# A nanobody against a bacterial DUF503 domain-containing protein

The nanobody covers a patch of strands and neighbouring loops on its target, a bacterial DUF503 domain-containing protein. This surface is rich in acidic side chains, with threonines and valines between them. Nothing here has been made or assayed, so every structure and binding effect is a prediction.

Target sequence: MVVAVLELTLTFYAESLKDKRSVVKRVLSRARSEFNVSAAEVDELDNPGGAVVAFSSVGSDRRYLEGQIMKLEEFVDRLEIAEIVDAHRELLNL

Starting nanobody: QVQLQESGGGLVQAGGSLRLSCAASGHISSRYAIGWFRQAPGKEREFVGAISLRYGYISYADSVKDRFTISRDNAKNTVYLEMNNLKPEDTAVYYCAAGFWPRGRKPSIRNAFYWGQGTQVTVSS

This is the structural model for those sequences.
Amino acid sequence: MVVAVLELTLTFYAESLKDKRSVVKRVLSRARSEFNVSAAEVDELDNPGGAVVAFSSVGSDRRYLEGQIMKLEEFVDRLEIAEIVDAHRELLNL
Amino acid sequence: QVQLQESGGGLVQAGGSLRLSCAASGHISSRYAIGWFRQAPGKEREFVGAISLRYGYISYADSVKDRFTISRDNAKNTVYLEMNNLKPEDTAVYYCAAGFWPRGRKPSIRNAFYWGQGTQVTVSS
């Protein structure tokens, strides 16, 4: 069993925490609609100019999951809603 | 809460050197970069240089890249700006900042989330 995790550090323009939460909600919603992943904001919750979001999926094929999280990162980047500052990827064999 | 405090500013003659320090207190995530901005009288605050805490890559403004060097001491949680061959146009208040700055793009003040109080650097001709 393989678990894939993608963690994205995001930056964007927002004037308030309310505006930031709207930006993050759109990123998570768009990702979940296109990919079979669990998704959440996981850090920088009180930072109106940034967020850390994470995505996870499970499967049996390491190469397939690795390809999936690469496509997910590209998808988030193409949304042009937020700028990806950093991406951290982890695959766990369980 | 992260606090940043600069030190090492002062008066120096043209051609001289100074080393600035930025001490970070509190816990700062490795997701941040720490860098330097400066503001000359009557001008906007401008980027000088930064170091990524996670990857250690360093970027500089074009105007300083051959004269200034950034380094860090992880044990002291401190970032240094070594300024060599100083010119009168380097006269400014120098600010330490921490933010989210993508690799390969010019760091923006808008993405600087923590700031020090500033230290004055004056270069006499």

Numbering runs sequentially along each chain and follows no antibody scheme. At the start, the binder's CDR1 meets target E7, D43, E44 and V52, and CDR2 meets target D86. CDR3 spreads from target E83 and V85 across T9, T11 and Y13 to the loop from E44 to G50.

Each variant is built on the incumbent, the best design so far, and compared with it. All changes are to binder residues.

## G104→R and R110→Y

Both positions are in CDR3, where G104 has no steady contact and R110 packs against target Y13. The predicted outcome for binding is an improvement, and this variant becomes the incumbent.

R104 forms a salt bridge with target D77, and Y110 takes over the packing on Y13. Binder R103 also gains bridges to target E73 and D77. Extra positive charge plausibly suits these acids, and an aromatic ring suits Y13, but the paired changes share the credit.

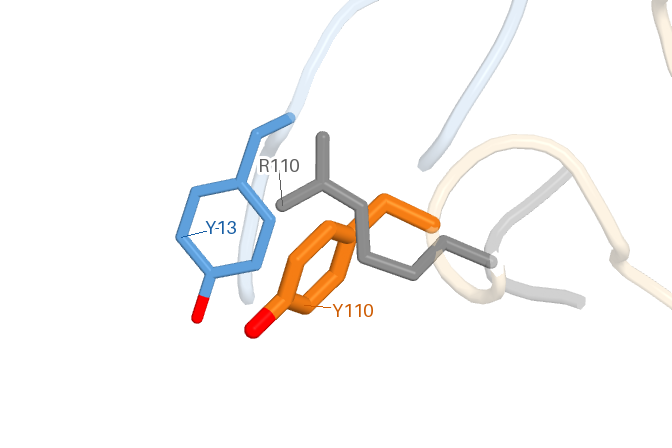
R110→Y beside target Y13, with the old side chain gray, the new one orange and the target blue. Only one of the repeated predictions is pictured each time, with dashes for its possible hydrogen bonds; the text goes by what most predictions agree on, which may be fewer bonds.

## Y32→F and F100→Y

Y32 in CDR1 hydrogen-bonds to target E44 and N47 and packs on E44. F100 in CDR3 rests on target T9, E44, G50 and V85. Predicted affinity drops sharply, and the incumbent stays.

The variant has no reliable placement on the target. Removing the hydroxyl at 32 probably costs hydrogen bonding, while adding one at 100 may crowd the interface.

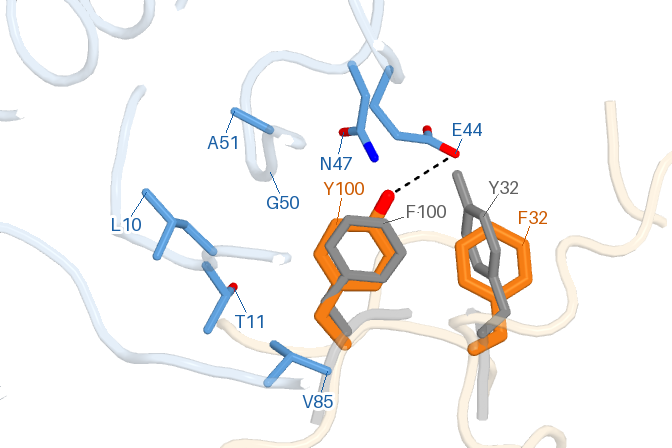
Y32→F and F100→Y with target T11, E44, N47, G50 and V85.

## R31→W and Y32→W

In CDR1, R31 forms salt bridges with target E7 and D43 and packs on T9 and V52, while Y32 bonds to E44 and N47. The modelled grip is looser than before, so neither change is kept.

W31 hydrogen-bonds to target D43 and packs on D43, E44 and V52, and W32 bonds to E44 alone. Binder R54 and Y55 lose their bonds to target D86, though new hydrogen bonds form elsewhere. Tryptophan can donate a hydrogen bond but cannot replace arginine's charge, which may explain the decline.

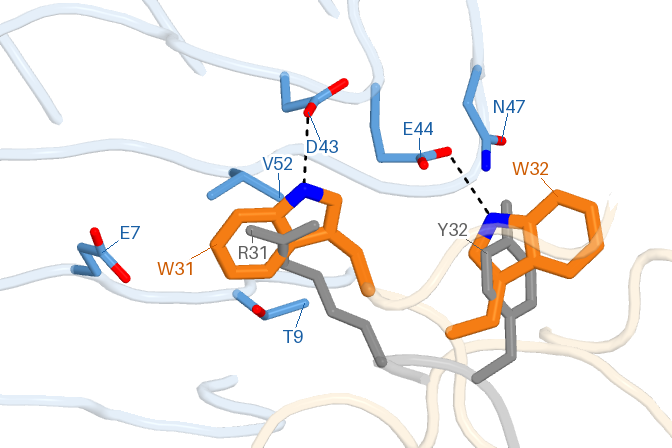
R31→W and Y32→W with target E7, D43, E44, N47 and V52.

## Y32→R and Y110→S

These changes replace the tyrosine bonded to target E44 and N47 and the one packed against target Y13. The computed result is a large decline in binding, and the incumbent stands.

No dependable pose emerges. Arginine might seem a good partner for E44, but the variant gives up both aromatic rings, and serine is probably too small to cover Y13.

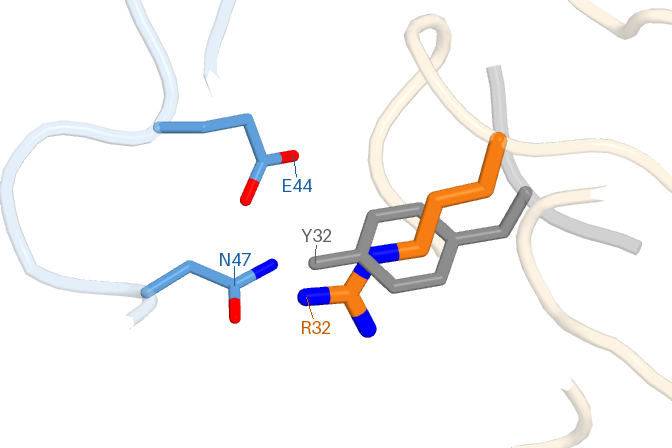
Y32→R near target E44 and N47.

## S52→N and F100→V

Binder S52 in CDR2 makes no lasting contact, whereas F100 packs on target T9, E44, G50 and V85. Predicted affinity goes up, and both changes pass into the new incumbent.

N52 also lacks a steady partner. V100 packs on target G50 and makes a backbone hydrogen bond to T11. Binder R31 trades its bridge to target E7 for one to E44, and R103 gains a backbone hydrogen bond to target E83. The smaller, β-branched valine may let CDR3 settle closer to the strand, although an indirect effect of N52 cannot be excluded.

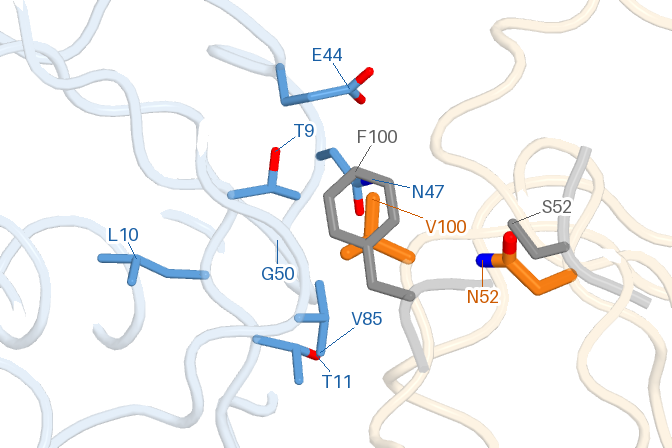
S52→N and F100→V with target T9, T11, E44, G50 and V85.

## R104→G and Y110→S

R104 bridges to target D77 and meets E83 through packing and a backbone hydrogen bond. Y110 now lies against target Y13 and E15. The predicted hold is far looser, and the incumbent remains.

The binding position becomes uncertain. The starting design has a defined pose with glycine at 104, so suspicion falls partly on the small serine at 110, though the backgrounds differ.

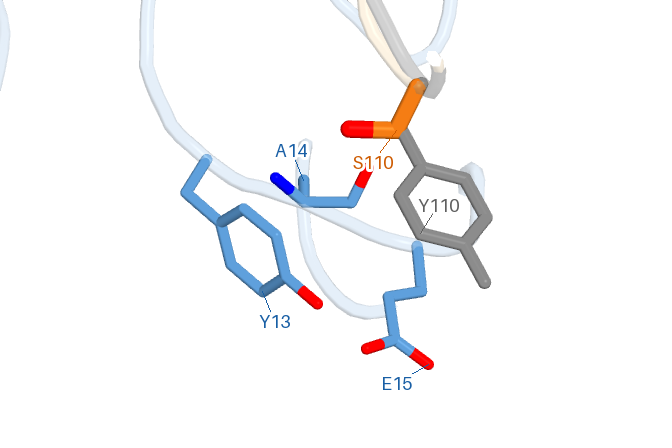
Y110→S, overlaid on the incumbent's pose, near target Y13, A14 and E15.

## Y32→L and F113→L

Y32 bonds to and packs on target E44, and F113 in CDR3 lies against target D46, N47 and P48. Binding is expected to be much weaker, so both changes are dropped.

This variant finds no convincing pose. Leucine is hydrophobic but offers neither a hydroxyl nor a flat ring, so both contacts with this target loop may suffer.

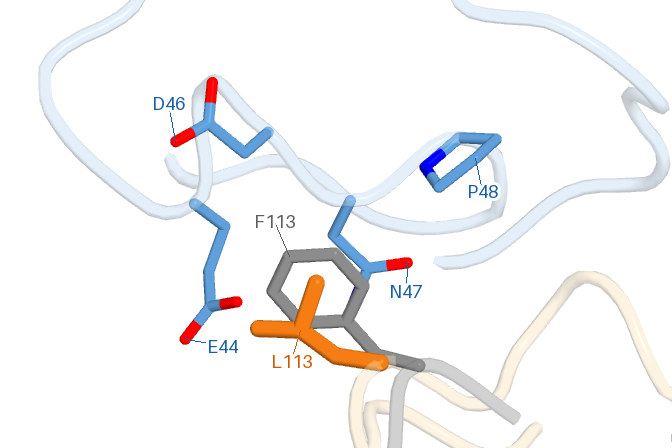
F113→L near target E44, D46, N47 and P48.

## V100→E and P102→K

V100 packs on target G50 and makes a backbone hydrogen bond to T11, against which binder P102 also rests. Computed affinity falls steeply, leaving the incumbent in place.

The complex cannot be placed with confidence. Glutamate brings negative charge to an acidic surface, and losing proline may loosen CDR3. Either could be responsible.

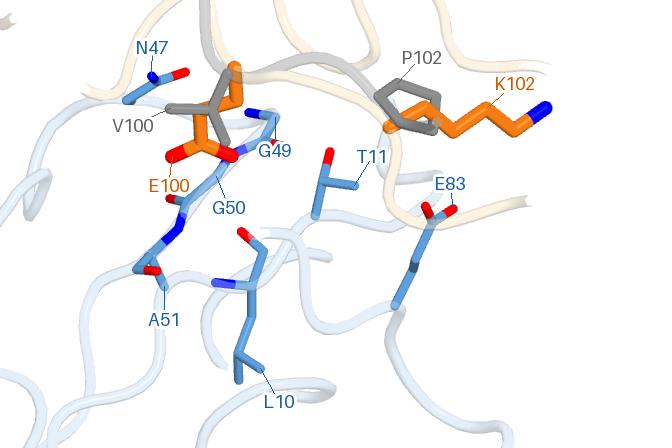
V100→E and P102→K, overlaid on the incumbent's pose, with target T11, G50 and E83.

## R31→N and R104→Y

R31 bridges to target D43 and E44 and packs on E44 and V52, while R104 engages target D77 and E83. The modelled grip is much looser, and the variant is set aside.

No trustworthy pose results. Both replacements are neutral, so the likely cost is charge pairing at separate acidic sites.

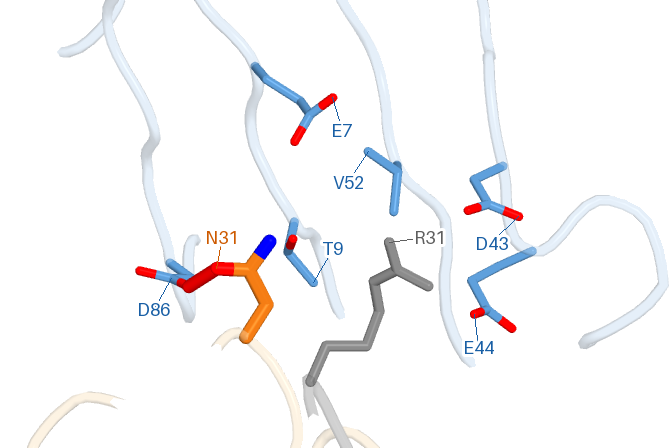
R31→N with target D43, E44 and V52.

## R31→Y and Y110→N

R31 pairs with target D43 and E44, and Y110 covers target Y13 and E15. The prediction is a large loss of binding, so the incumbent holds.

The nanobody shifts on the target. Y31 now packs on target Y13, N110 has no steady partner, and binder R105 loses its bridge to target E83. The new aromatic contact appears to be poor compensation for the lost anchors.

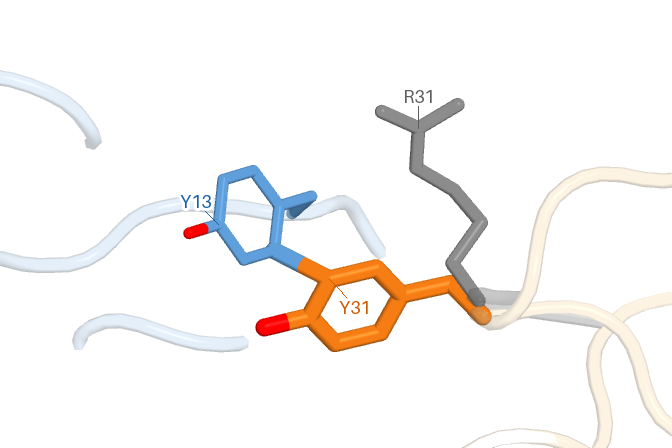
R31→Y near target Y13, with the incumbent overlaid on the variant's pose.

## R31→E and W101→N

R31 sits against target D43 and E44, while W101 in CDR3 only grazes target T11 and V85. Predicted affinity is sharply down, and neither change carries forward.

The pose is unresolved. Glutamate at 31 would face like charges, making repulsion a plausible cause. W101 could also support the loop's shape, which its sparse contacts would not reveal.

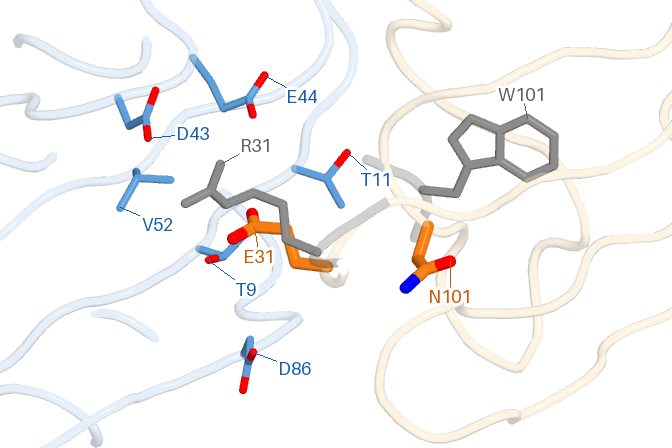
R31→E and W101→N, overlaid on the incumbent's pose, with target T11, D43 and E44.

## Y32→R and R104→G

Y32 hydrogen-bonds to target E44, and R104 reaches target D77 and E83. The variant's predicted hold is far weaker, and the incumbent is unchanged.

There is no reliable pose to inspect. Net charge is preserved, which suggests that where an arginine sits, and what it replaces, matters more than the total.

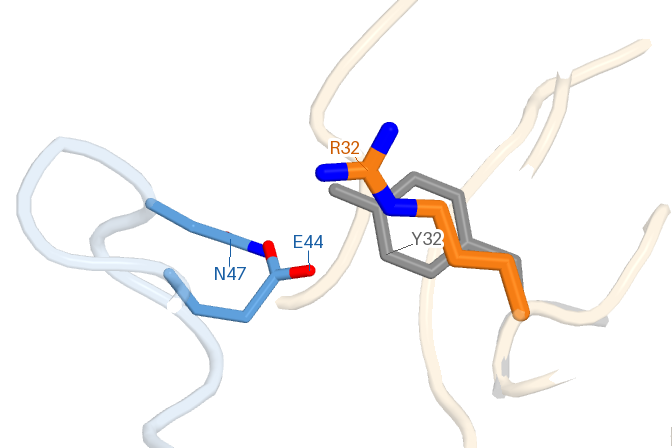
Y32→R, overlaid on the incumbent's pose, near target E44 and N47.

## S29→V and Y32→S

In CDR1, S29 just brushes target E44, while Y32 packs on it and bonds to it. The computed outcome is a large decline, and the changes are discarded.

Placement on the target is uncertain. Serine keeps a hydroxyl at 32 but probably lacks tyrosine's reach and packing surface. The effect of V29 cannot be separated.

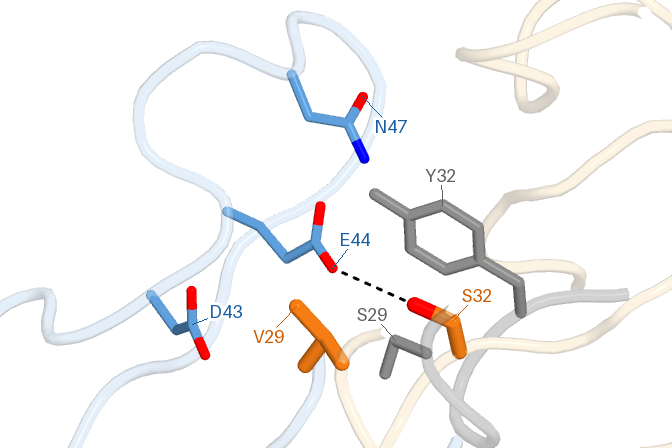
S29→V and Y32→S with target D43, E44 and N47.

## R31→N and R104→S

R31 supplies salt bridges to target D43 and E44, and R104 supplies one to target D77. Modelled affinity drops a long way, so the incumbent stays.

No credible pose appears. Serine here and tyrosine earlier at 104 fare similarly alongside N31, consistent with lost charge mattering more than size at 104.

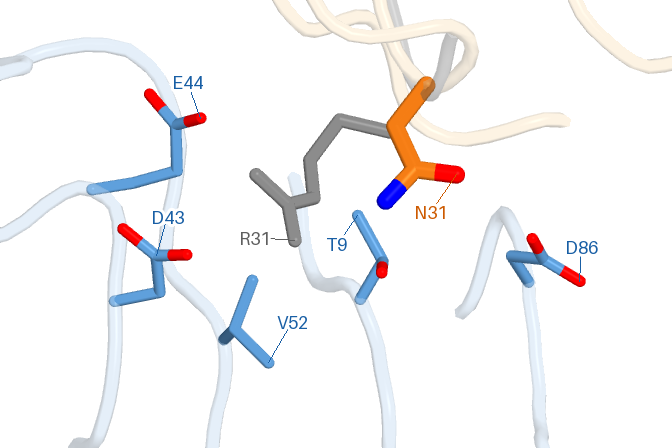
R31→N, overlaid on the incumbent's pose, with target D43, E44 and V52.

## Y32→L and V100→M

Y32 contacts target E44, and V100 contacts target T11 and G50. The expected grip is much looser, and the variant goes no further.

The binder moves, leaving L32 without a steady contact. M100 keeps the backbone hydrogen bond to T11 but packs on E44. Binder R31 swaps target E44 for E7, and Y55 and R103 lose their hydrogen bonds to target D86 and E83. Losing tyrosine and lengthening residue 100 may together unseat the loops.

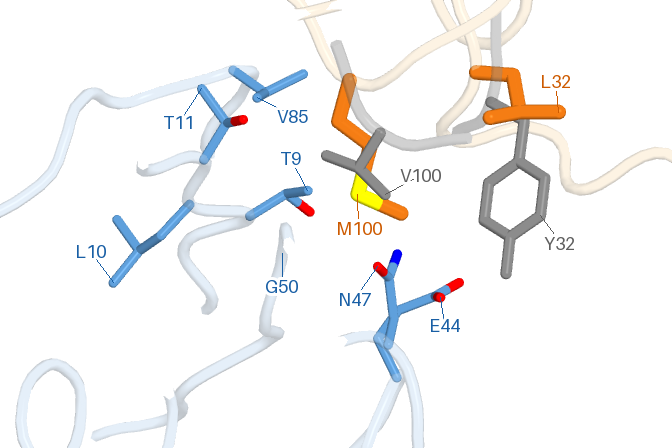
Y32→L and V100→M with target T11, E44, N47 and G50.

## Y55→N and Y110→H

Y55 in CDR2 packs on and hydrogen-bonds to target D86, and Y110 packs on target Y13 and E15. Binding is predicted to decline greatly, and the incumbent is retained.

The variant has no well-defined pose. Both replacements can form hydrogen bonds, but they are smaller than tyrosine and may fall short of its partners.

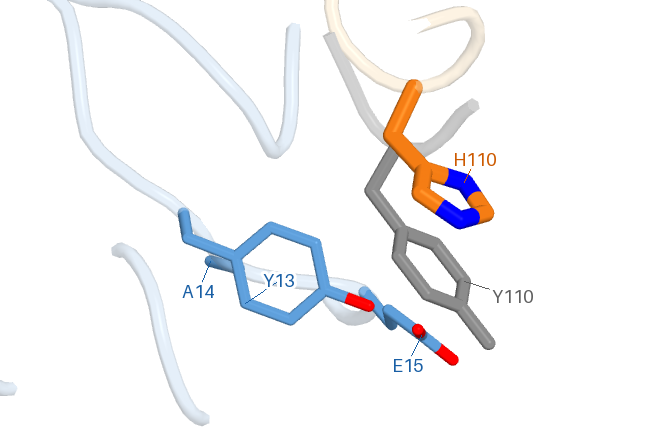
Y110→H near target Y13, A14 and E15.

## The resulting design

The best design overall carries S52→N, F100→V, G104→R and R110→Y. It is predicted to bind far better than the starting nanobody, with moderate confidence in the modelled interface.

Final nanobody: QVQLQESGGGLVQAGGSLRLSCAASGHISSRYAIGWFRQAPGKEREFVGAINLRYGYISYADSVKDRFTISRDNAKNTVYLEMNNLKPEDTAVYYCAAGVWPRRRKPSIYNAFYWGQGTQVTVSS

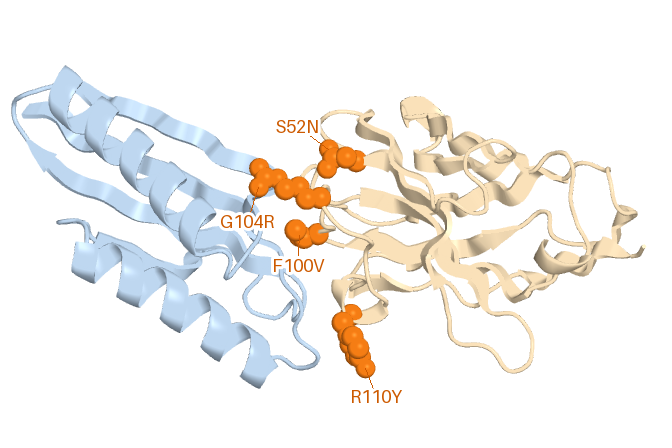
The final complex, with the target pale blue, the binder pale orange and the changed side chains as orange spheres.

## What this target wants from a binder

The predictions favor positive charge placed against specific acids. Binder R31 meets target D43 and E44, R54 meets D86, R104 meets D77, and R105 meets E83.

They also favor aromatic side chains around those charges: binder Y32 on target E44, Y55 on D86, Y110 on Y13 and E15, and F113 on the loop from D46 to P48. Near target T11, the preferred arrangement has a compact valine at binder position 100, with P102 packing and N111 hydrogen-bonding alongside.

The predictions argue against acidic residues at binder positions 31 and 100, removing the arginines at 31 and 104, replacing Y32, and shrinking Y110. Because every variant pairs its changes, these preferences are inferences, best supported at repeatedly varied positions such as 31 and 32.